# Design review: a minibinder for a Burkholderiaceae glutaredoxin

The target is a glutaredoxin from Burkholderiaceae, possibly one domain of a longer protein. Its site combines a loop carrying arginine, tryptophan and cysteine with nearby helices that present histidine, leucine and several acidic side chains.

Target sequence: MTKTAPLTLYGRAWCHLCDDMRAALEPLLAEFGAQLVVIDVDSDPLLEARYNELVPVLVCDGVQLCHYHLDEARVRGALAARVAGAEPAR

Starting binder, 93 residues: SKKKRLRLMLLQKKVLEKALKKVDEKLKAKYIRQFTQYFEHGDMSVKDFNKFLKYVAEKLAKESEKYRKIFEKNLDKLMKNFIKEVEKLAKAQ

Folding the sequences together gives this model.
Amino acid sequence: MTKTAPLTLYGRAWCHLCDDMRAALEPLLAEFGAQLVVIDVDSDPLLEARYNELVPVLVCDGVQLCHYHLDEARVRGALAARVAGAEPAR
Amino acid sequence: SKKKRLRLMLLQKKVLEKALKKVDEKLKAKYIRQFTQYFEHGDMSVKDFNKFLKYVAEKLAKESEKYRKIFEKNLDKLMKNFIKEVEKLAKAQ
Repeated sequence: MTKTAPLTLYGRAWCHLCDDMRAALEPLLAEFGAQLVVIDVDSDPLLEARYNELVPVLVCDGVQLCHYHLDEARVRGALAARVAGAEPAR
Repeated sequence: SKKKRLRLMLLQKKVLEKALKKVDEKLKAKYIRQFTQYFEHGDMSVKDFNKFLKYVAEKLAKESEKYRKIFEKNLDKLMKNFIKEVEKLAKAQ
């Protein structure tokens, strides 16, 4: 049985908004049993080009849910939808 | 405290700019931008500034050890005066 893919937070080490978003995410991750991967946008020129002015950016299954500040409703919606549609419910 | 916050930020920025002198212009612009973006949403204590400088040194080393050595040599020349200026700010009432 494979866990669902983690949420991805595109951020950087020295970023107040990134710290705030991670803190706000923590209870939601615990509630849904979800995992988070944090990617440093400065590690890859393509990520820097795409996200530099937007960090932090939260992505779930390739879809951007929010940036700068956590949108709790959208994150809850995305996590709930993953549970409803996840294998092995089929 | 707003005035002290701005003065500390300007002192920190000046140190960072001078420490990055003779480092590649793209890398210099990158870390100045990261510093200014950080201050759009908060402050950086002197302790955190020292950690930020160490972080920049480590990132520069990944590009070229030459850039880290330049940066650290410049910092050695700057930090005595920086600490003196910070102490002046702490005493201003």

All structures and effects on binding described here come from computation, not experiment. The binder meets the target through helix 2, helix 3 and the loop between them. Each variant is built on the incumbent, the best design up to that point, and compared with it.

## Helix 2 and its neighbors

Q37I replaces a helix 2 glutamine that hydrogen bonds to the target's Glu53. The mutation is predicted to improve binding, and the variant becomes the incumbent. Ile37 packs against the target's Glu53 and Tyr68, which suggests that an aromatic ring and the carbon stem of a glutamate suit a nonpolar partner. The pose also shifts: the binder's Tyr38 gains a hydrogen bond to target Arg12, and its Gln34 leaves target Arg12 and Asp42 for Asn52. The benefit may therefore extend beyond one side chain.

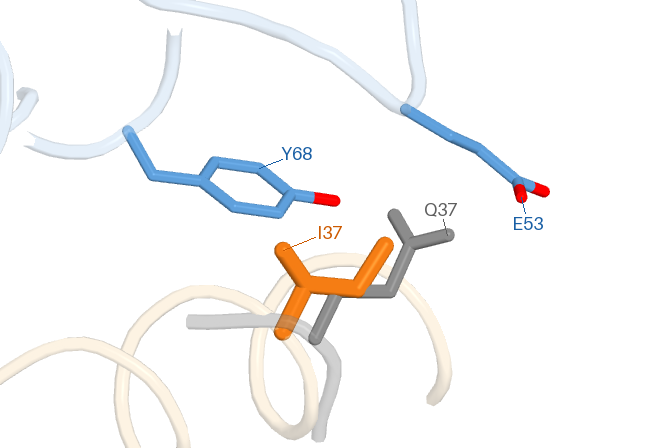
Q37I by the target's Glu53 and Tyr68, with the old binder laid onto the new pose; the old side chain is gray, the new one orange and target residues blue. Dashes in these pictures mark polar contacts in a single prediction; the discussion ignores those that don't recur across predictions.

R33L+G42A+D48E+F52L spans both helices and the loop. The binder's Arg33 forms a salt bridge with target Glu53, its Gly42 backbone and Asp48 meet target His16, and its Phe52 grazes target Trp14. This variant is far less likely to bind, by the model, and is dropped. No reliable pose emerges. Losing the salt bridge or constraining the loop could be responsible, but the four mutations cannot be separated.

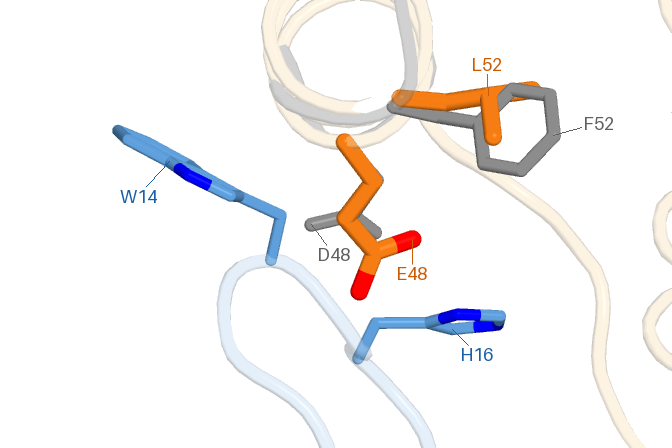
D48E and F52L near the target's Trp14 and His16, with the variant laid onto the earlier pose.

Q34L removes the helix 2 glutamine now hydrogen bonded to target Asn52. The result is expected to be a stronger binder and takes over as incumbent. Leu34 only brushes the target's Arg12 and Asn52, so contacts explain little. Leucine favors helices and may be easier to bury than a polar amide.

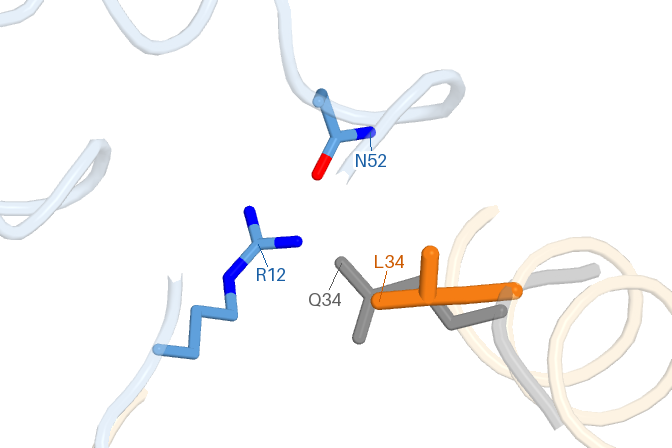
Q34L beside the target's Arg12 and Asn52.

K59R exchanges a helix 3 lysine that forms salt bridges with the target's Asp42 and Glu48. It is predicted to be tolerated, with no clear gain, so the incumbent stays. Arg59 keeps the bridge to Glu48 and packs against Asp42. Either positive side chain appears to suit this acidic patch.

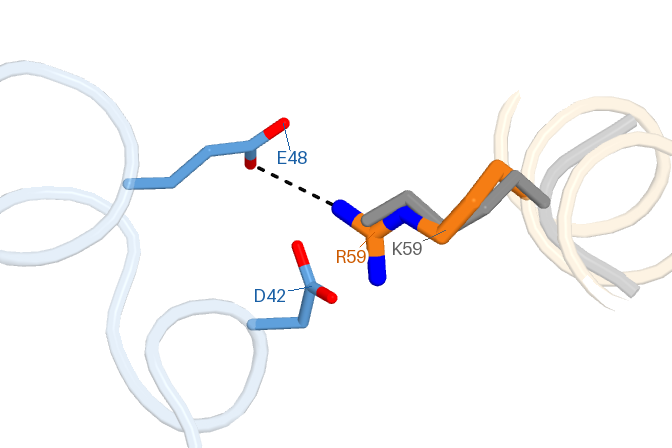
K59R with the target's Asp42 and Glu48.

R33P+L34I+I37L+Y38K rewrites the contact face of helix 2. In the incumbent, Arg33 pairs with target Glu53, Leu34 lies lightly against Arg12 and Asn52, and Ile37 rests on Glu53 and Tyr68. The binder's Tyr38 hydrogen bonds to target Arg12 and His16 and packs along Trp14 through Leu17. The set is predicted to impair binding severely and is discarded. The model cannot place it with confidence. Proline tends to break helices and lysine is a poor substitute for a packed ring, though neither is tested alone.

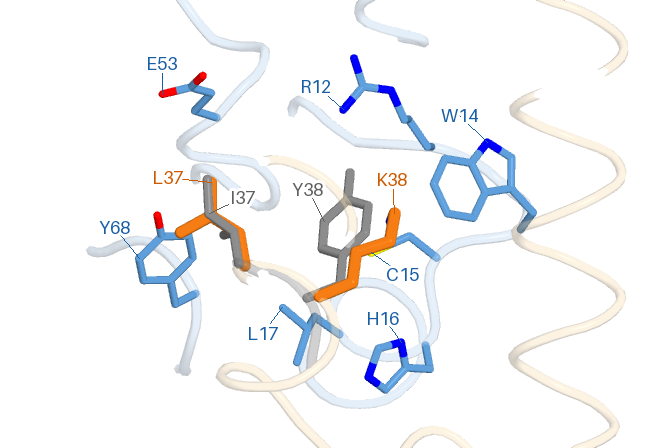
Y38K and I37L laid onto the earlier pose, with the target's Arg12, Trp14, Cys15, His16, Leu17, Glu53 and Tyr68.

## The connecting loop and helix 3

G42N adds a side chain to the loop glycine whose backbone hydrogen bonds to target His16. The mutation is predicted to be highly damaging and is not kept. Asn42 retains that bond and packs on the target's His16 and Leu17, while the binder's Tyr38 loses its backbone hydrogen bond with His16. These small changes hardly account for so large a drop. The turn may need glycine's small size or backbone freedom.

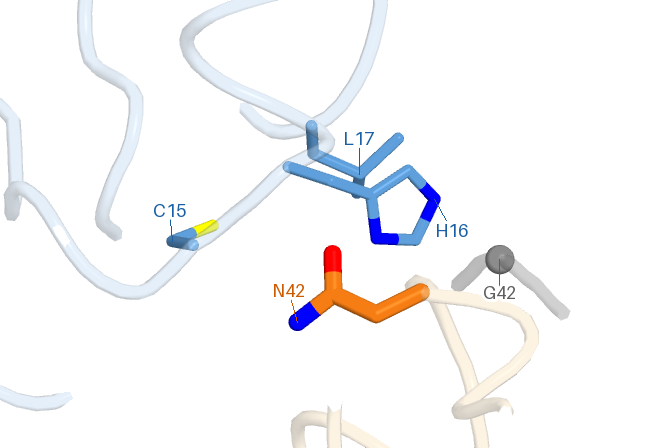
G42N next to the target's Cys15, His16 and Leu17.

Y55H alters a helix 3 tyrosine that packs on the target's Arg12, Trp14 and Asp42 and hydrogen bonds to both charged residues. A weaker binder is expected, and the incumbent stands. His55 packs on and hydrogen bonds to Trp14 but loses the other two partners, probably because it lacks tyrosine's reach.

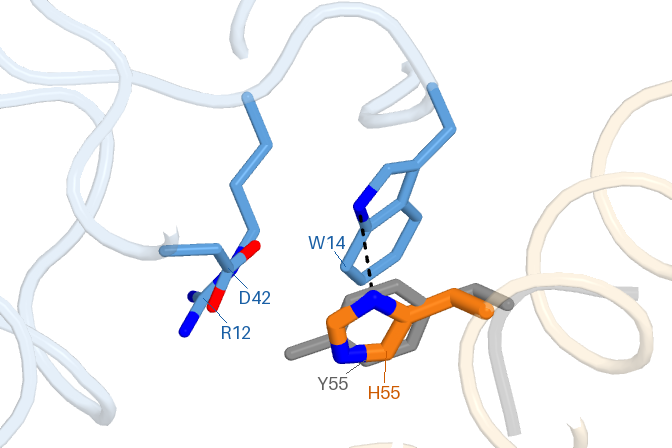
Y55H among the target's Arg12, Trp14 and Asp42.

K30I+D48Y+Y55W+K59Q changes the same tyrosine, the binder's Asp48 against target His16, and its Lys30 and Lys59, which both form salt bridges with target Glu48. The combination is predicted to diminish binding sharply and is set aside. It yields no dependable pose. Removing two positive charges from an acidic patch is one plausible cause, and fitting in two bulkier rings is another.

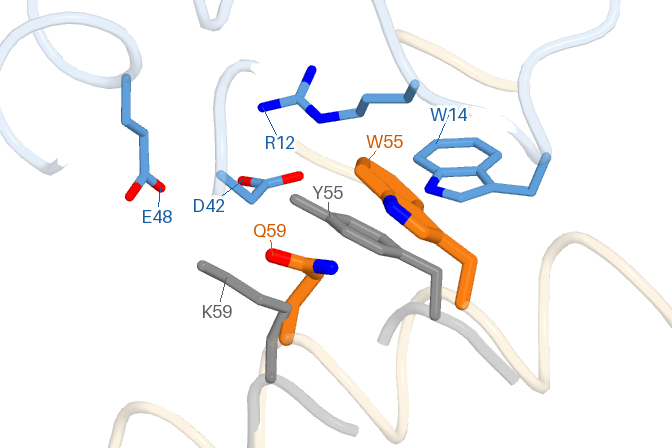
Y55W and K59Q laid onto the earlier pose, with the target's Arg12, Trp14, Asp42 and Glu48.

M44Y replaces a loop methionine that lies against target His16. By the model, the variant is much less likely to bind, and Met44 stays. Tyr44 makes no lasting target contact. The binder's Tyr38 and Gly42 lose their backbone hydrogen bonds with His16, and Tyr38 trades its bond to target Arg12 for one to the Val55 backbone. Although binder Leu34 packs more closely on target Asn52 and Glu53, the rigid ring seems to unsettle a loop that accommodates flexible methionine.

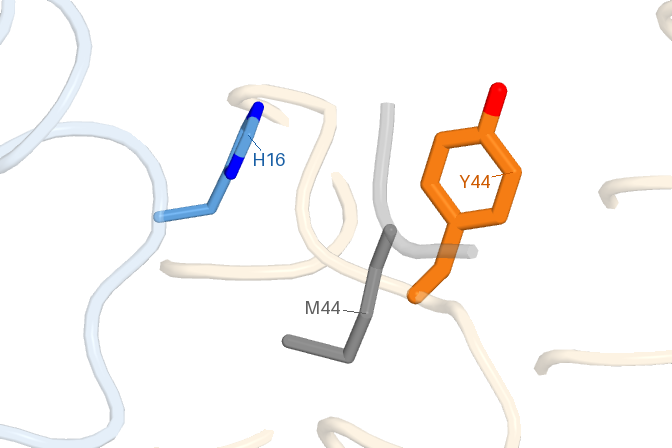
M44Y near the target's His16.

Y55I returns to the binder tyrosine that spans target Arg12, Trp14 and Asp42. It is predicted to impair binding greatly and is rejected. The model finds no convincing arrangement for the complex. Isoleucine has neither ring nor hydroxyl, so this result and the milder loss with histidine suggest that the position needs both aromatic packing and polar reach.

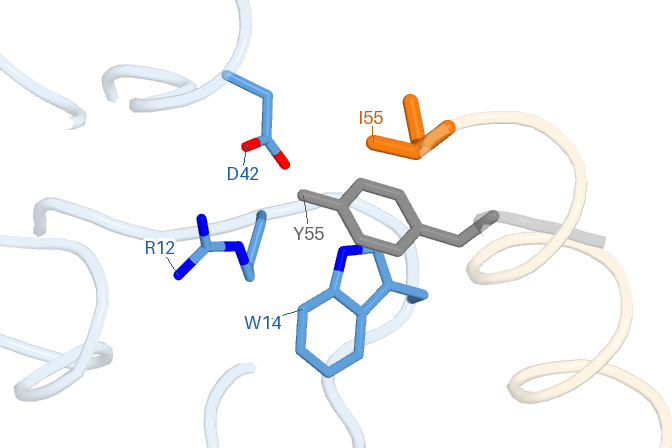
Y55I with the target's Arg12, Trp14 and Asp42.

## Across both contact helices

K30N+Y38H+K51L+Y55W changes both binder tyrosines that bond to target Arg12, along with Lys30, paired with target Glu48, and Lys51, which lies on target Trp14. The variant is expected to be a far weaker binder and goes no further. Its placement is too uncertain to assign contacts. Losing both hydroxyls could matter, but so could replacing either lysine.

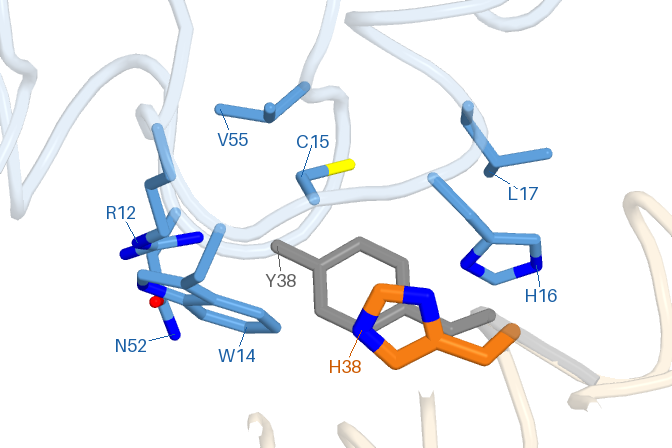
Y38H laid onto the earlier pose, with the target's Arg12, Trp14, Cys15, His16, Leu17, Asn52 and Val55.

R33V+L34D+H41K+G42E runs from helix 2 into the loop. The binder's Arg33 pairs with target Glu53, Leu34 skims Arg12 and Asn52, and Gly42 bonds to His16. Its His41 packs on target Leu17 and Tyr68 and makes a backbone hydrogen bond with His69. Together the mutations are predicted to be severely damaging, and the incumbent remains. No trustworthy pose results. Aspartate near Glu53 may be repelled, and replacing Gly42 is already costly with asparagine, but no single cause is isolated.

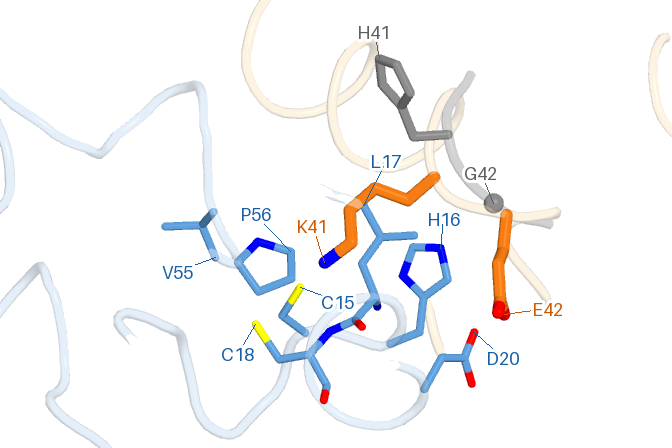
H41K and G42E laid onto the earlier pose, with the target's Cys15, His16, Leu17, Cys18, Asp20, Val55 and Pro56.

D43G+K51R+E58H+K59R covers the loop and helix 3. The binder's Asp43 has a backbone hydrogen bond with target His16, Lys51 rests on Trp14, Glu58 has no persistent contact, and Lys59 pairs with Asp42 and Glu48. This set is predicted to boost binding, and all four mutations enter the incumbent.

Arg51 stays on target Trp14 while adding a salt bridge to Asp19 and a hydrogen bond to the Ala13 backbone. His58 also packs on Trp14, Gly43 keeps the His16 bond, and Arg59 pairs with Glu48. The binder's Tyr38 loses contact with Trp14, and both it and Gly42 give up their backbone bonds with His16, so those bonds appear dispensable here. The new contacts around Trp14 and the removal of two negative charges may help. K59R alone makes little predicted difference, but the credit cannot be divided further.

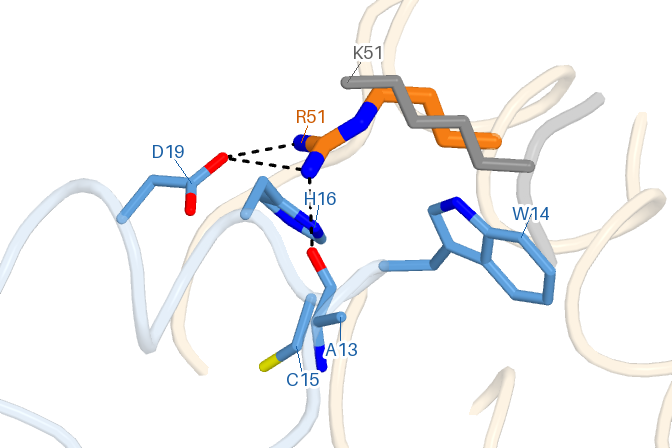
K51R with the target's Ala13, Trp14, Cys15, His16 and Asp19.

## The surrounding helical surfaces

T36E changes a helix 2 threonine with no regular target contact. Predicted binding is essentially unchanged, and the mutation is not adopted. Glu36 also stays clear of the target, which probably makes its charge unimportant.

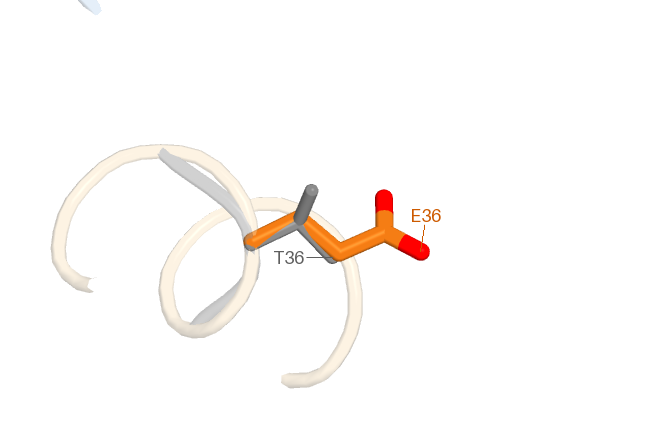
T36E, with no target residue close enough to draw.

D76E lengthens a helix 4 aspartate that does not engage the target. The model rates the variant about as likely to bind, so Asp76 stays. Glu76 keeps the charge and finds no target partner.

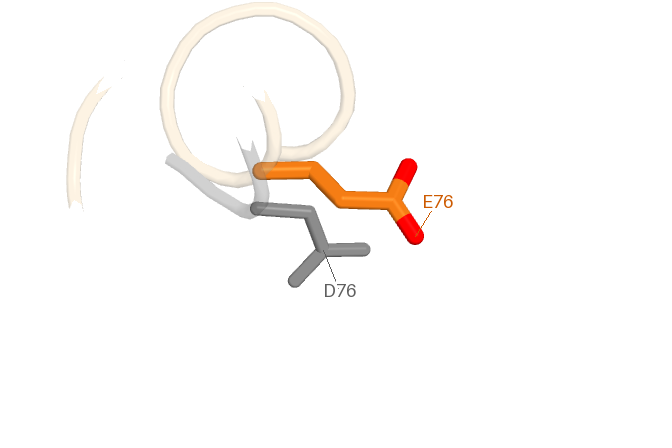
D76E, with no target residue near enough to show.

A29K replaces a helix 2 alanine that lacks a stable target contact. It is predicted to be tolerated without benefit and is left out. Lys29 reaches no acidic partner on the target, suggesting that added positive charge is not enough in itself.

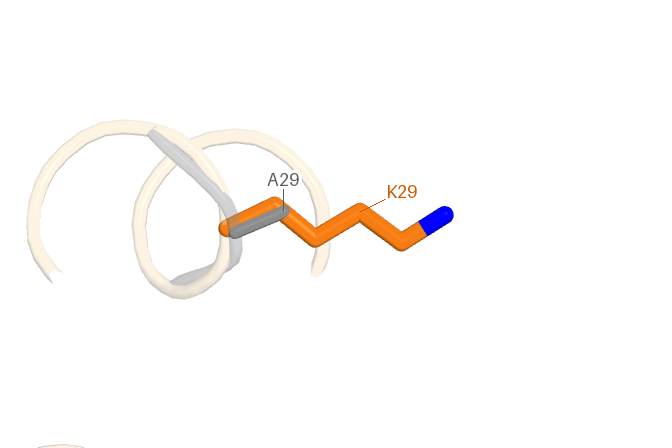
A29K, with no target residue within drawing range.

K14E reverses the charge of a helix 1 lysine that makes no sustained contact with the target. The expected binding is about the same, and the incumbent holds. The binder's Glu14 likewise remains outside the interface.

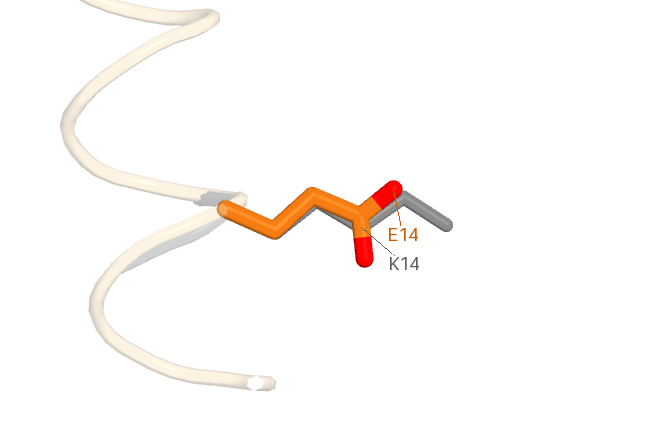
K14E, with no target residue close by to display.

## What this target wants from a binder

The best design carries Q34L+Q37I+D43G+K51R+E58H+K59R. It is expected to be a much stronger binder than the start, and its interface is modelled with confidence.

Final sequence: SKKKRLRLMLLQKKVLEKALKKVDEKLKAKYIRLFTIYFEHGGMSVKDFNRFLKYVAHRLAKESEKYRKIFEKNLDKLMKNFIKEVEKLAKAQ

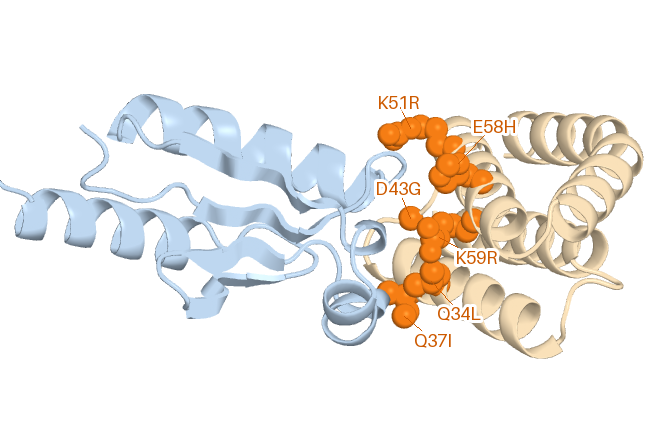
The whole final complex, with the target pale blue, the binder pale orange and side chains that differ from the start as orange spheres.

On helix 2, the predictions favor nonpolar side chains at binder positions 34 and 37, with leucine against target Asn52 and Glu53 and isoleucine against Glu53 and Tyr68. The binder's Tyr38 and His41 cover target Leu17 and reach Arg12 and His69 respectively, though neither is tested alone.

On helix 3, they favor tyrosine at 55, linking target Arg12, Trp14 and Asp42. The binder's Arg51 and His58 add packing on Trp14 and are supported as part of a group. Positive residues at binder positions 30, 33, 51 and 59 meet the target's Glu48, Glu53 and Asp19, with lysine or arginine serving at 59.

In the loop beside target His16, the predictions favor keeping Gly42 and Met44, and the best design also has glycine at 43. They argue against a side chain at binder position 42, tyrosine at 44, and histidine or isoleucine at 55. Every combination that removes the charge at 30 or 33 also fares badly in the model, though other mutations may be to blame. The substitutions tried at binder positions 14, 29, 36 and 76 offer no predicted gain.